# Mutating a nanobody against a Nocardiopsis HEAT repeat protein

The target was a HEAT repeat domain-containing protein from Nocardiopsis.

Target sequence: MFEMFGRPQRADLIVLRDIDPALEALREALNDADPEERPGLRRALAILEEAAGAEDPRLRWTRQVLADAGIDPREKEGHAVKAVRQALPGLTLKQAVDLVKQAQEER

Starting nanobody sequence: QVQLQESGGGLVQPGGSLRLSCAASGSISDGDTVGWYRQAPGKQREPVAISLDEDDGDYAEPVKGRFTISRDNAQNKVYLQMNSLKPEDTAVYYCWLKSSRVKGYSWGQGTQVTVSS

Here is the predicted structure of the unmutated complex.
């Protein structure tokens, strides 16, 4: 019933779901495009691909917390999890572990 | 490459205690992270405790104050002392280790803990 602002905790999920179908549609349109349409479609695809690859703000925050603490999450995961939970005490252990694991994946 | 083997699970009454042990086939160093996950029937595996140092850890909210993780790097062992057990603690408990040098996690086979009257 309350859809006034959407559900803030669920906004990331909705956005990710919508962008994947749009990427697929643009790739299909590019394959079928006339030469005159191709540059514009290619530009649109690049814009959406960059947005789809944009780092999750929660992950950016996590990396900043760890950098400020001087902790490499790949070497000291337990200390990384504690640092993240100290920075935002409302995080559950599972939420903090998930954030730290994602921070391990990117260089 | 490191193999882990849990022991110490079993059937216990509510309010009881169990001590889980996890033996590692290789060295556990200060840079390694060790911990415990559990999985109840029909639920996703969830973290229970993560070791910070040999006698210090971080805990999931439902077990805080009741469970204590420890590790003995000299003996390549990880422990989980479980006190004041409740029926909702019933699960398969898994020891895990992440080496600072390699990707991925080593997991044990799991040990069943059942808390029931």
């Amino acid at each position: 019933m309350f859809e006034m602002f959407g559900r803030p905790q669920r906004a990331d999920l909705i956005v990710l779901r919508d962008i994947d179908p749009a990427l697929e549609a643009l790739r299909e349109a590019l394959n079928d495009a006339d030469p005159e349409e191709r540059p514009g479609l290619r530009r649109a695809l690049a814009i959406l691909e960059e947005a789809a690859g944009a780092e999750d703000p929660r992950l950016r925050w996590t990396r900043q917390v760890l950098a400020d603490a001087g902790i490499d999450p790949r070497e000291k995961e337990g200390h990384a999890v504690k640092a993240v939970r100290q920075a935002l005490p409302g995080l559950t252990l599972k939420q903090a572990v998930d954030l730290v694991k994602q921070a391990q994946e990117e260089r | 490459q490191v193999q882990l083997q849990e022991s110490g699970g079993g059937l216990v009454q509510p309010g009881g205690s169990l001590r889980l042990s996890c033996a590692a086939s290789g060295s556990i160093s200060d840079g390694d992270t060790v911990g415990w996950y559990r999985q109840a029937p029909g639920k996703q595996r969830e973290p229970v405790a993560i070791s910070l140092d040999e006698d210090d850890g971080d805990y999931a909210e439902p077990v805080k104050g009741r469970f204590t993780i420890s590790r003995d790097n000299a003996q390549n062992k990880v422990y989980l002392q479980m006190n004041s057990l409740k029926p909702e603690d019933t699960a398969v408990y898994y020891c895990w280790l992440k080496s600072s040098r390699v990707k991925g996690y080593s997991w044990g086979q799991g040990t069943q803990v059942t808390v029931s009257s």

All structures here were predicted, and each mutation's effect was computed at the modelled interface rather than measured.

Round 1. Y105W, in the nanobody's CDR3, was predicted to be harmful. The tyrosine had hydrogen-bonded to target E77 and rested against both E77 and K101. The tryptophan could not be placed reliably, perhaps because its larger ring fitted poorly there. The starting design was kept.

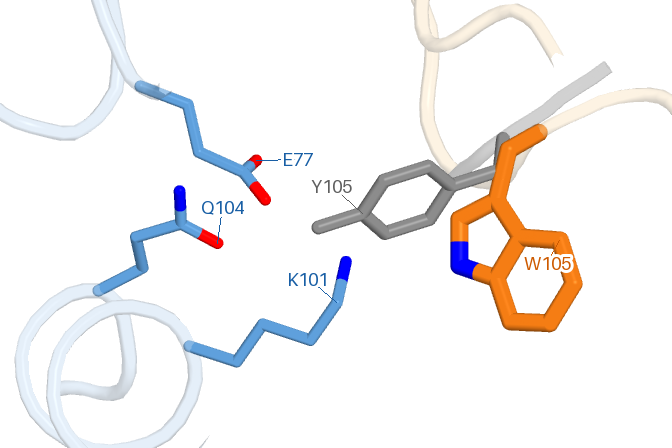
Y105W is shown with the old side chain in gray, the new one in orange, and target E77, K101 and Q104 in blue. Only one of the repeated predictions is pictured each time, with dashes for its possible hydrogen bonds; the text goes by what most predictions agree on, which may be fewer bonds.

Round 2. In CDR2, D58N was predicted to be harmless but no improvement, and was set aside. The aspartate had formed a salt bridge with target R85. The neutral asparagine instead hydrogen-bonded to the backbone of target G78 and lay against V81 and K82, while nanobody I50 lost touch with target V81. Gains and losses apparently balanced.

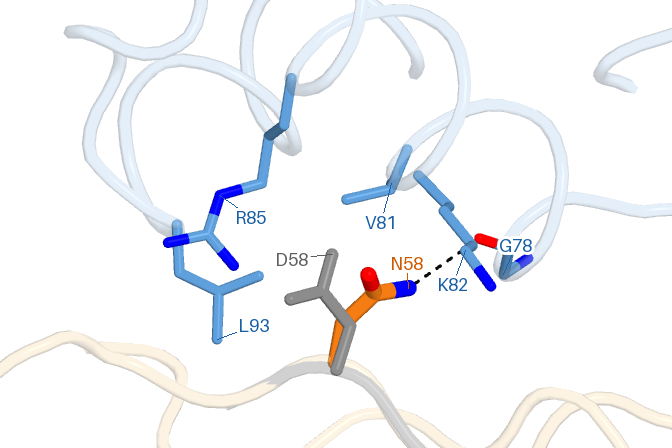
D58N is shown with target G78, V81, K82, R85 and L93.

Round 3. The prediction for G31D, in CDR1, was neutral. Glycine had only grazed target E75, whereas aspartate made a salt bridge with target K76. Such a pairing may do little more than repay the cost of drawing charges out of water. Glycine stayed.

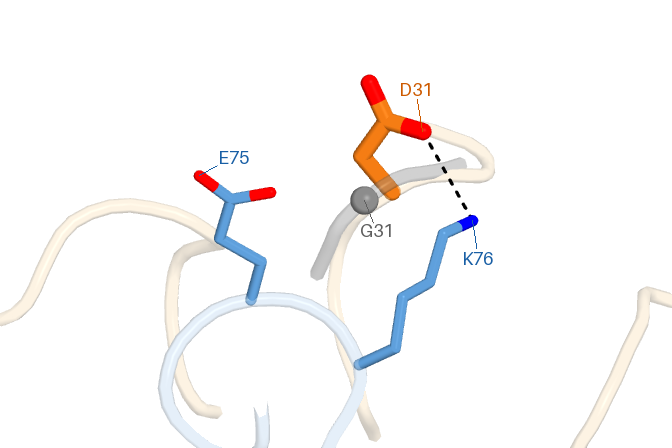
G31D appears beside target E75 and K76.

Round 4. Y105D was predicted to be helpful and gave the best design so far. The tyrosine's contacts with target E77 and K101 were exchanged for a salt bridge to K101, suggesting that a smaller polar group suited this charged spot. Elsewhere, nanobody D58 settled against target L93, and nanobody W96 against target E77. Nanobody Y37 lost its hydrogen bond to target K101, and nanobody I50 its contact with target V81.

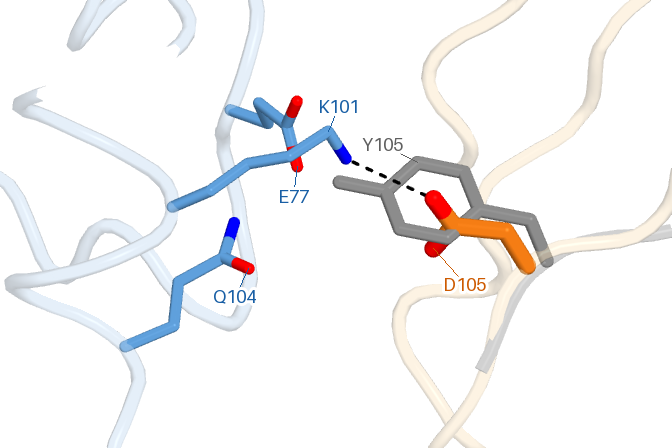
Y105D is drawn with target E77, K101 and Q104.

Round 5. The CDR2 mutation Y59D was predicted to be very harmful and was discarded. The position's backbone hydrogen bond to target R85 survived, although neighboring nanobody D58 came away from target L93. These contacts did not explain so large an effect.

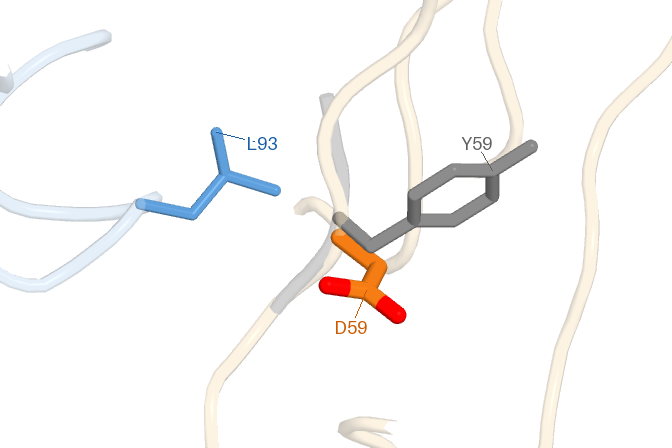
Y59D is shown with target L93.

Round 6. S29A, in CDR1, made no appreciable predicted difference and was not retained. Neither serine nor alanine touched the target consistently.

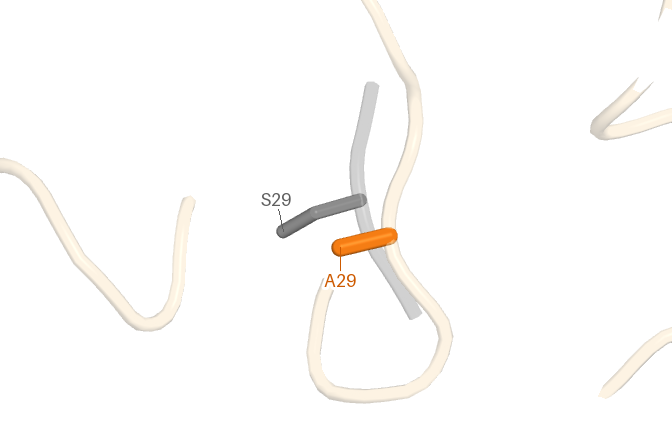
S29A is shown with no target residue near enough to draw.

Round 7. L52H came out as harmless in the prediction, with no gain. At this CDR2 position, histidine lay against target G78, H79 and K82 just as leucine had, so either side chain seemed able to cover the patch. Leucine was kept.

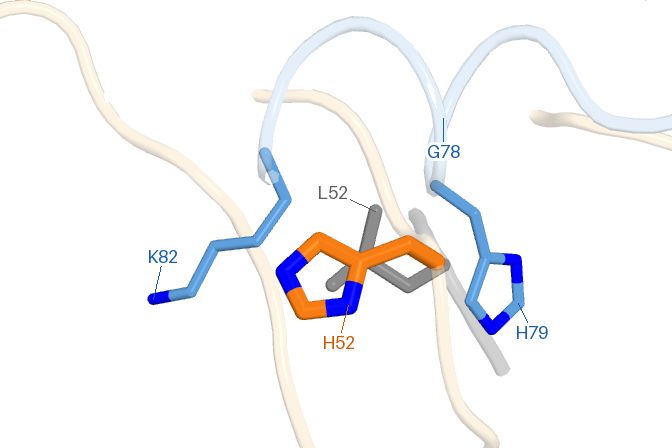
L52H appears with target G78, H79 and K82.

Round 8. A helpful effect was predicted for W96Y in CDR3, which joined Y105D in the best design so far. Tryptophan had simply leaned on target E77. Tyrosine preserved that contact and added hydrogen bonds to target E77 and K101, probably because its hydroxyl can both donate and accept. Nanobody K98 also came to rest on target E77, while nanobody E61 lost its salt bridge to target R85.

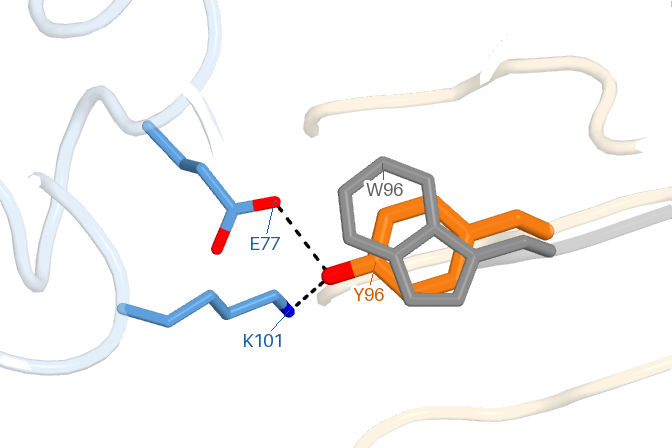
W96Y is drawn beside target E77 and K101.

Round 9. D32E, in CDR1, was predicted to be neutral and was left out. The aspartate had no persistent contact with the target, and the longer glutamate found none either.

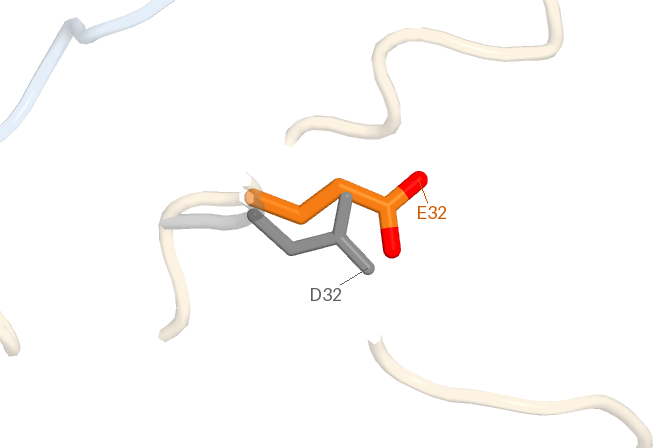
D32E is pictured without target residues, as none lay close enough.

Round 10. K98W, in CDR3, was predicted to be helpful and was carried forward. Lysine had rested on target E77. Tryptophan spread across target R74, E77 and Q104 and hydrogen-bonded to the R74 backbone, so its broad ring and NH donor plausibly made better use of this surface. In addition, nanobody K103 gained contact with target R74 and a salt bridge to target E75, and nanobody I50 met target L93.

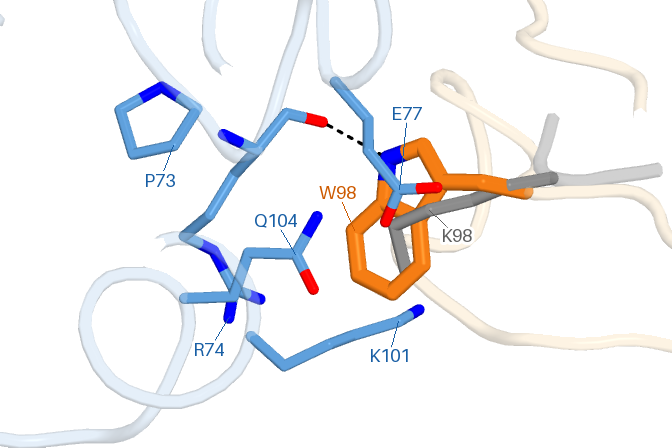
K98W is shown among target P73, R74, E77, K101 and Q104.

Round 11. For T33E, in CDR1, the predicted effect was strongly harmful. Threonine had touched target E77 and hydrogen-bonded to the backbone of target G78. Glutamate kept the E77 contact but lost the bond, and setting one acid against another probably added repulsion. Nanobody I50 also shifted from target L93 to V81. Threonine stayed.

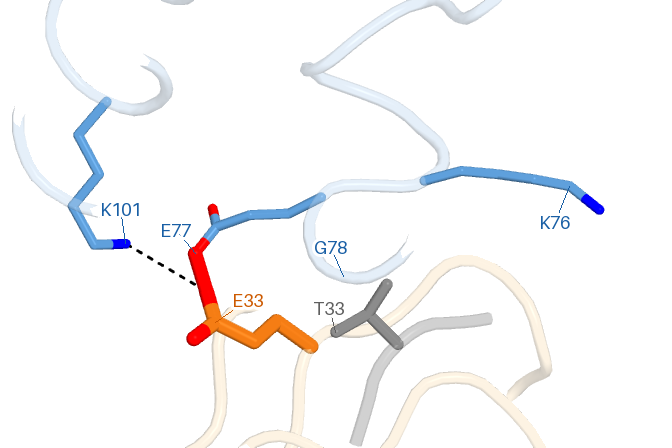
T33E appears with target K76, E77, G78 and K101.

Round 12. Y96L was predicted to be very harmful and was dropped. Where tyrosine had hydrogen-bonded to target E77 and K101, leucine made no lasting contact. Nanobody W98 also lost its bond to the target R74 backbone, and nanobody K103 parted from target R74 and E75. The tyrosine therefore seemed to help position other parts of CDR3.

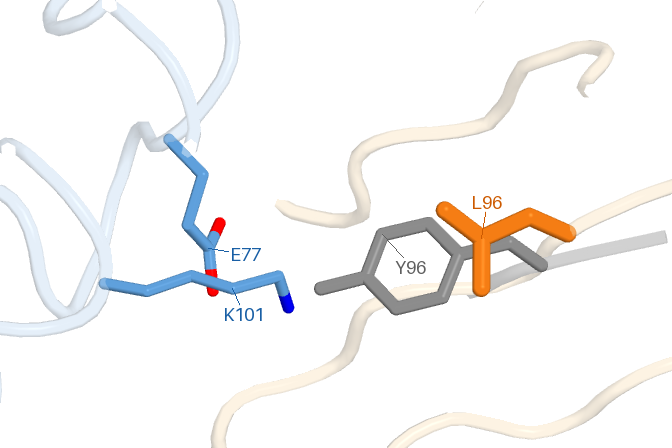
Y96L is shown beside target E77 and K101.

Round 13. Y96I likewise had a severely harmful predicted effect. Isoleucine held none of the tyrosine's contacts, and nanobody W98 and K103 suffered the same losses as with leucine. Hydrophobic bulk apparently could not replace the ring's reach and its hydroxyl, and tyrosine remained.

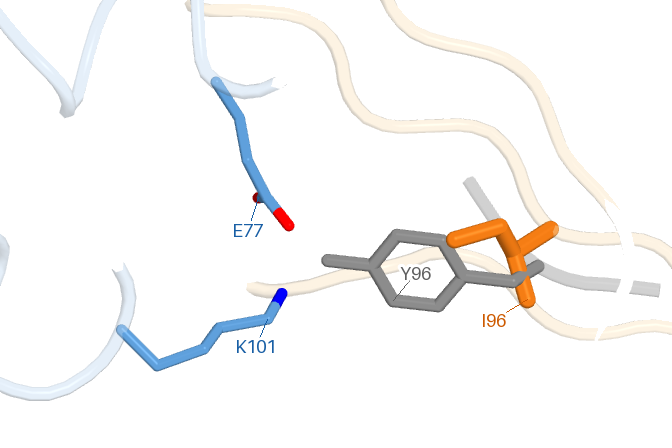
Y96I is drawn with target E77 and K101.

Round 14. D105S was predicted to be harmless, about level with the best design so far, and was not adopted. Aspartate had formed a salt bridge with target K101 but sat near the like charge of target E77. Serine hydrogen-bonded to K101, possibly giving up some attraction in return for less repulsion.

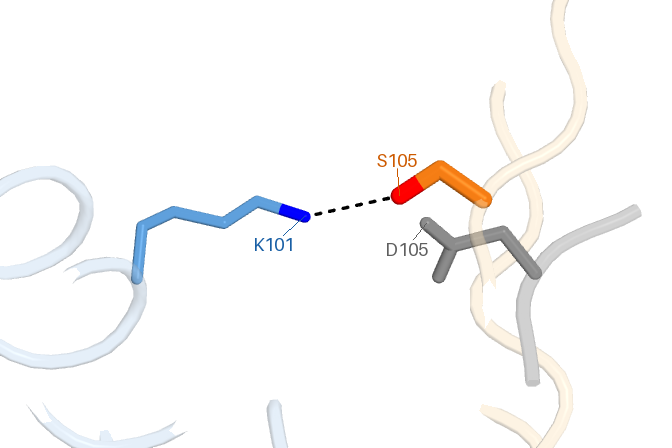
D105S appears next to target K101.

Round 15. With S29F, the prediction was essentially unchanged, so serine stayed. Even a large aromatic side chain found no stable contact with the target from this CDR1 position.

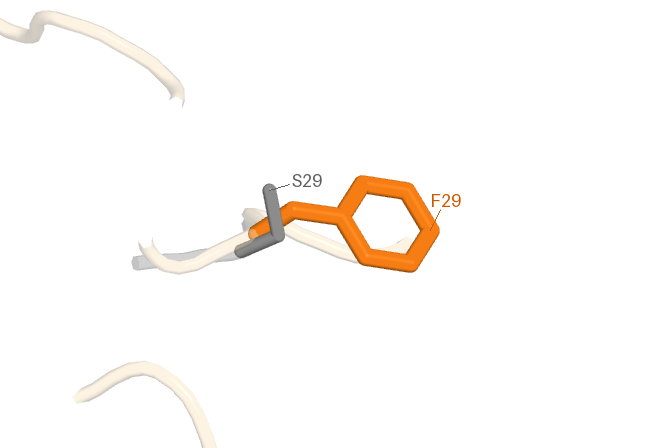
S29F is shown with no target residue within drawing distance.

Round 16. D105Q was predicted to be neither helpful nor harmful, and aspartate was kept. Like serine, glutamine replaced the salt bridge to target K101 with a hydrogen bond and removed the negative charge beside target E77. This suggested that the benefit of Y105D had come more from exchanging a bulky ring for a slimmer polar group than from charge itself.

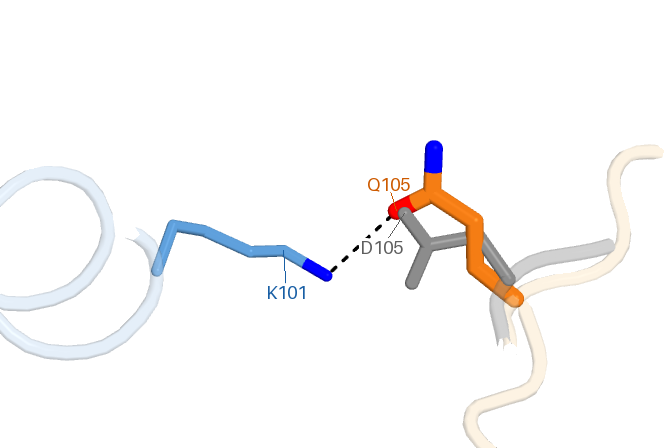
D105Q is drawn next to target K101.

The best design overall was W96Y/K98W/Y105D. It was predicted to be far better than the starting nanobody, and its interface was modelled with confidence.

Final nanobody sequence: QVQLQESGGGLVQPGGSLRLSCAASGSISDGDTVGWYRQAPGKQREPVAISLDEDDGDYAEPVKGRFTISRDNAQNKVYLQMNSLKPEDTAVYYCYLWSSRVKGDSWGQGTQVTVSS

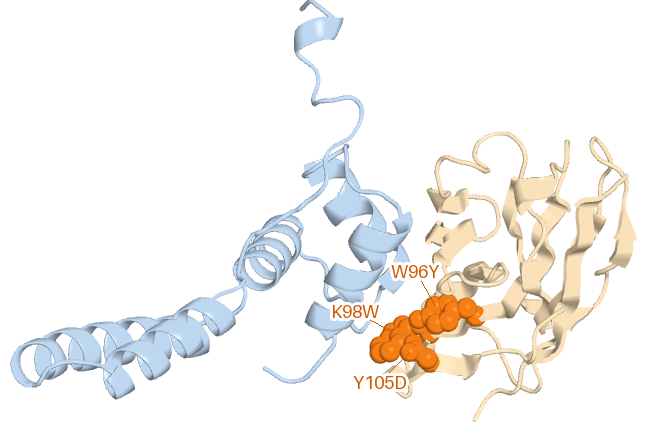
The whole final complex is shown with the target in pale blue, the nanobody in pale orange and the W96Y/K98W/Y105D side chains as orange spheres.

The predictions favored a CDR3 fitted to the charged surface around target E77 and K101. At nanobody position 96 they favored tyrosine, whose hydroxyl could bond to both. At position 98 they preferred a broad tryptophan reaching target R74 and Q104, accompanied by a salt bridge from nanobody K103 to target E75. Position 105 did best with a nonaromatic polar partner for target K101, with aspartate, serine and glutamine serving about equally.

Outside CDR3, the favored design kept the small, polar nanobody T33 against target E77 and G78, and either leucine or histidine at position 52 covered target G78, H79 and K82. Nanobody D58 and the backbone of Y59 engaged target R85, although asparagine was tolerated at 58. The nonpolar nanobody residues P47, I50 and A60 gathered around target L93, but alternatives there went untested.

The changes to avoid, according to the predictions, were glutamate at nanobody position 33, aspartate at 59, leucine or isoleucine at 96, and tryptophan at 105. Nothing was gained by mutating positions 29 and 32, which lacked steady contact with the target, or by adding a salt bridge from position 31.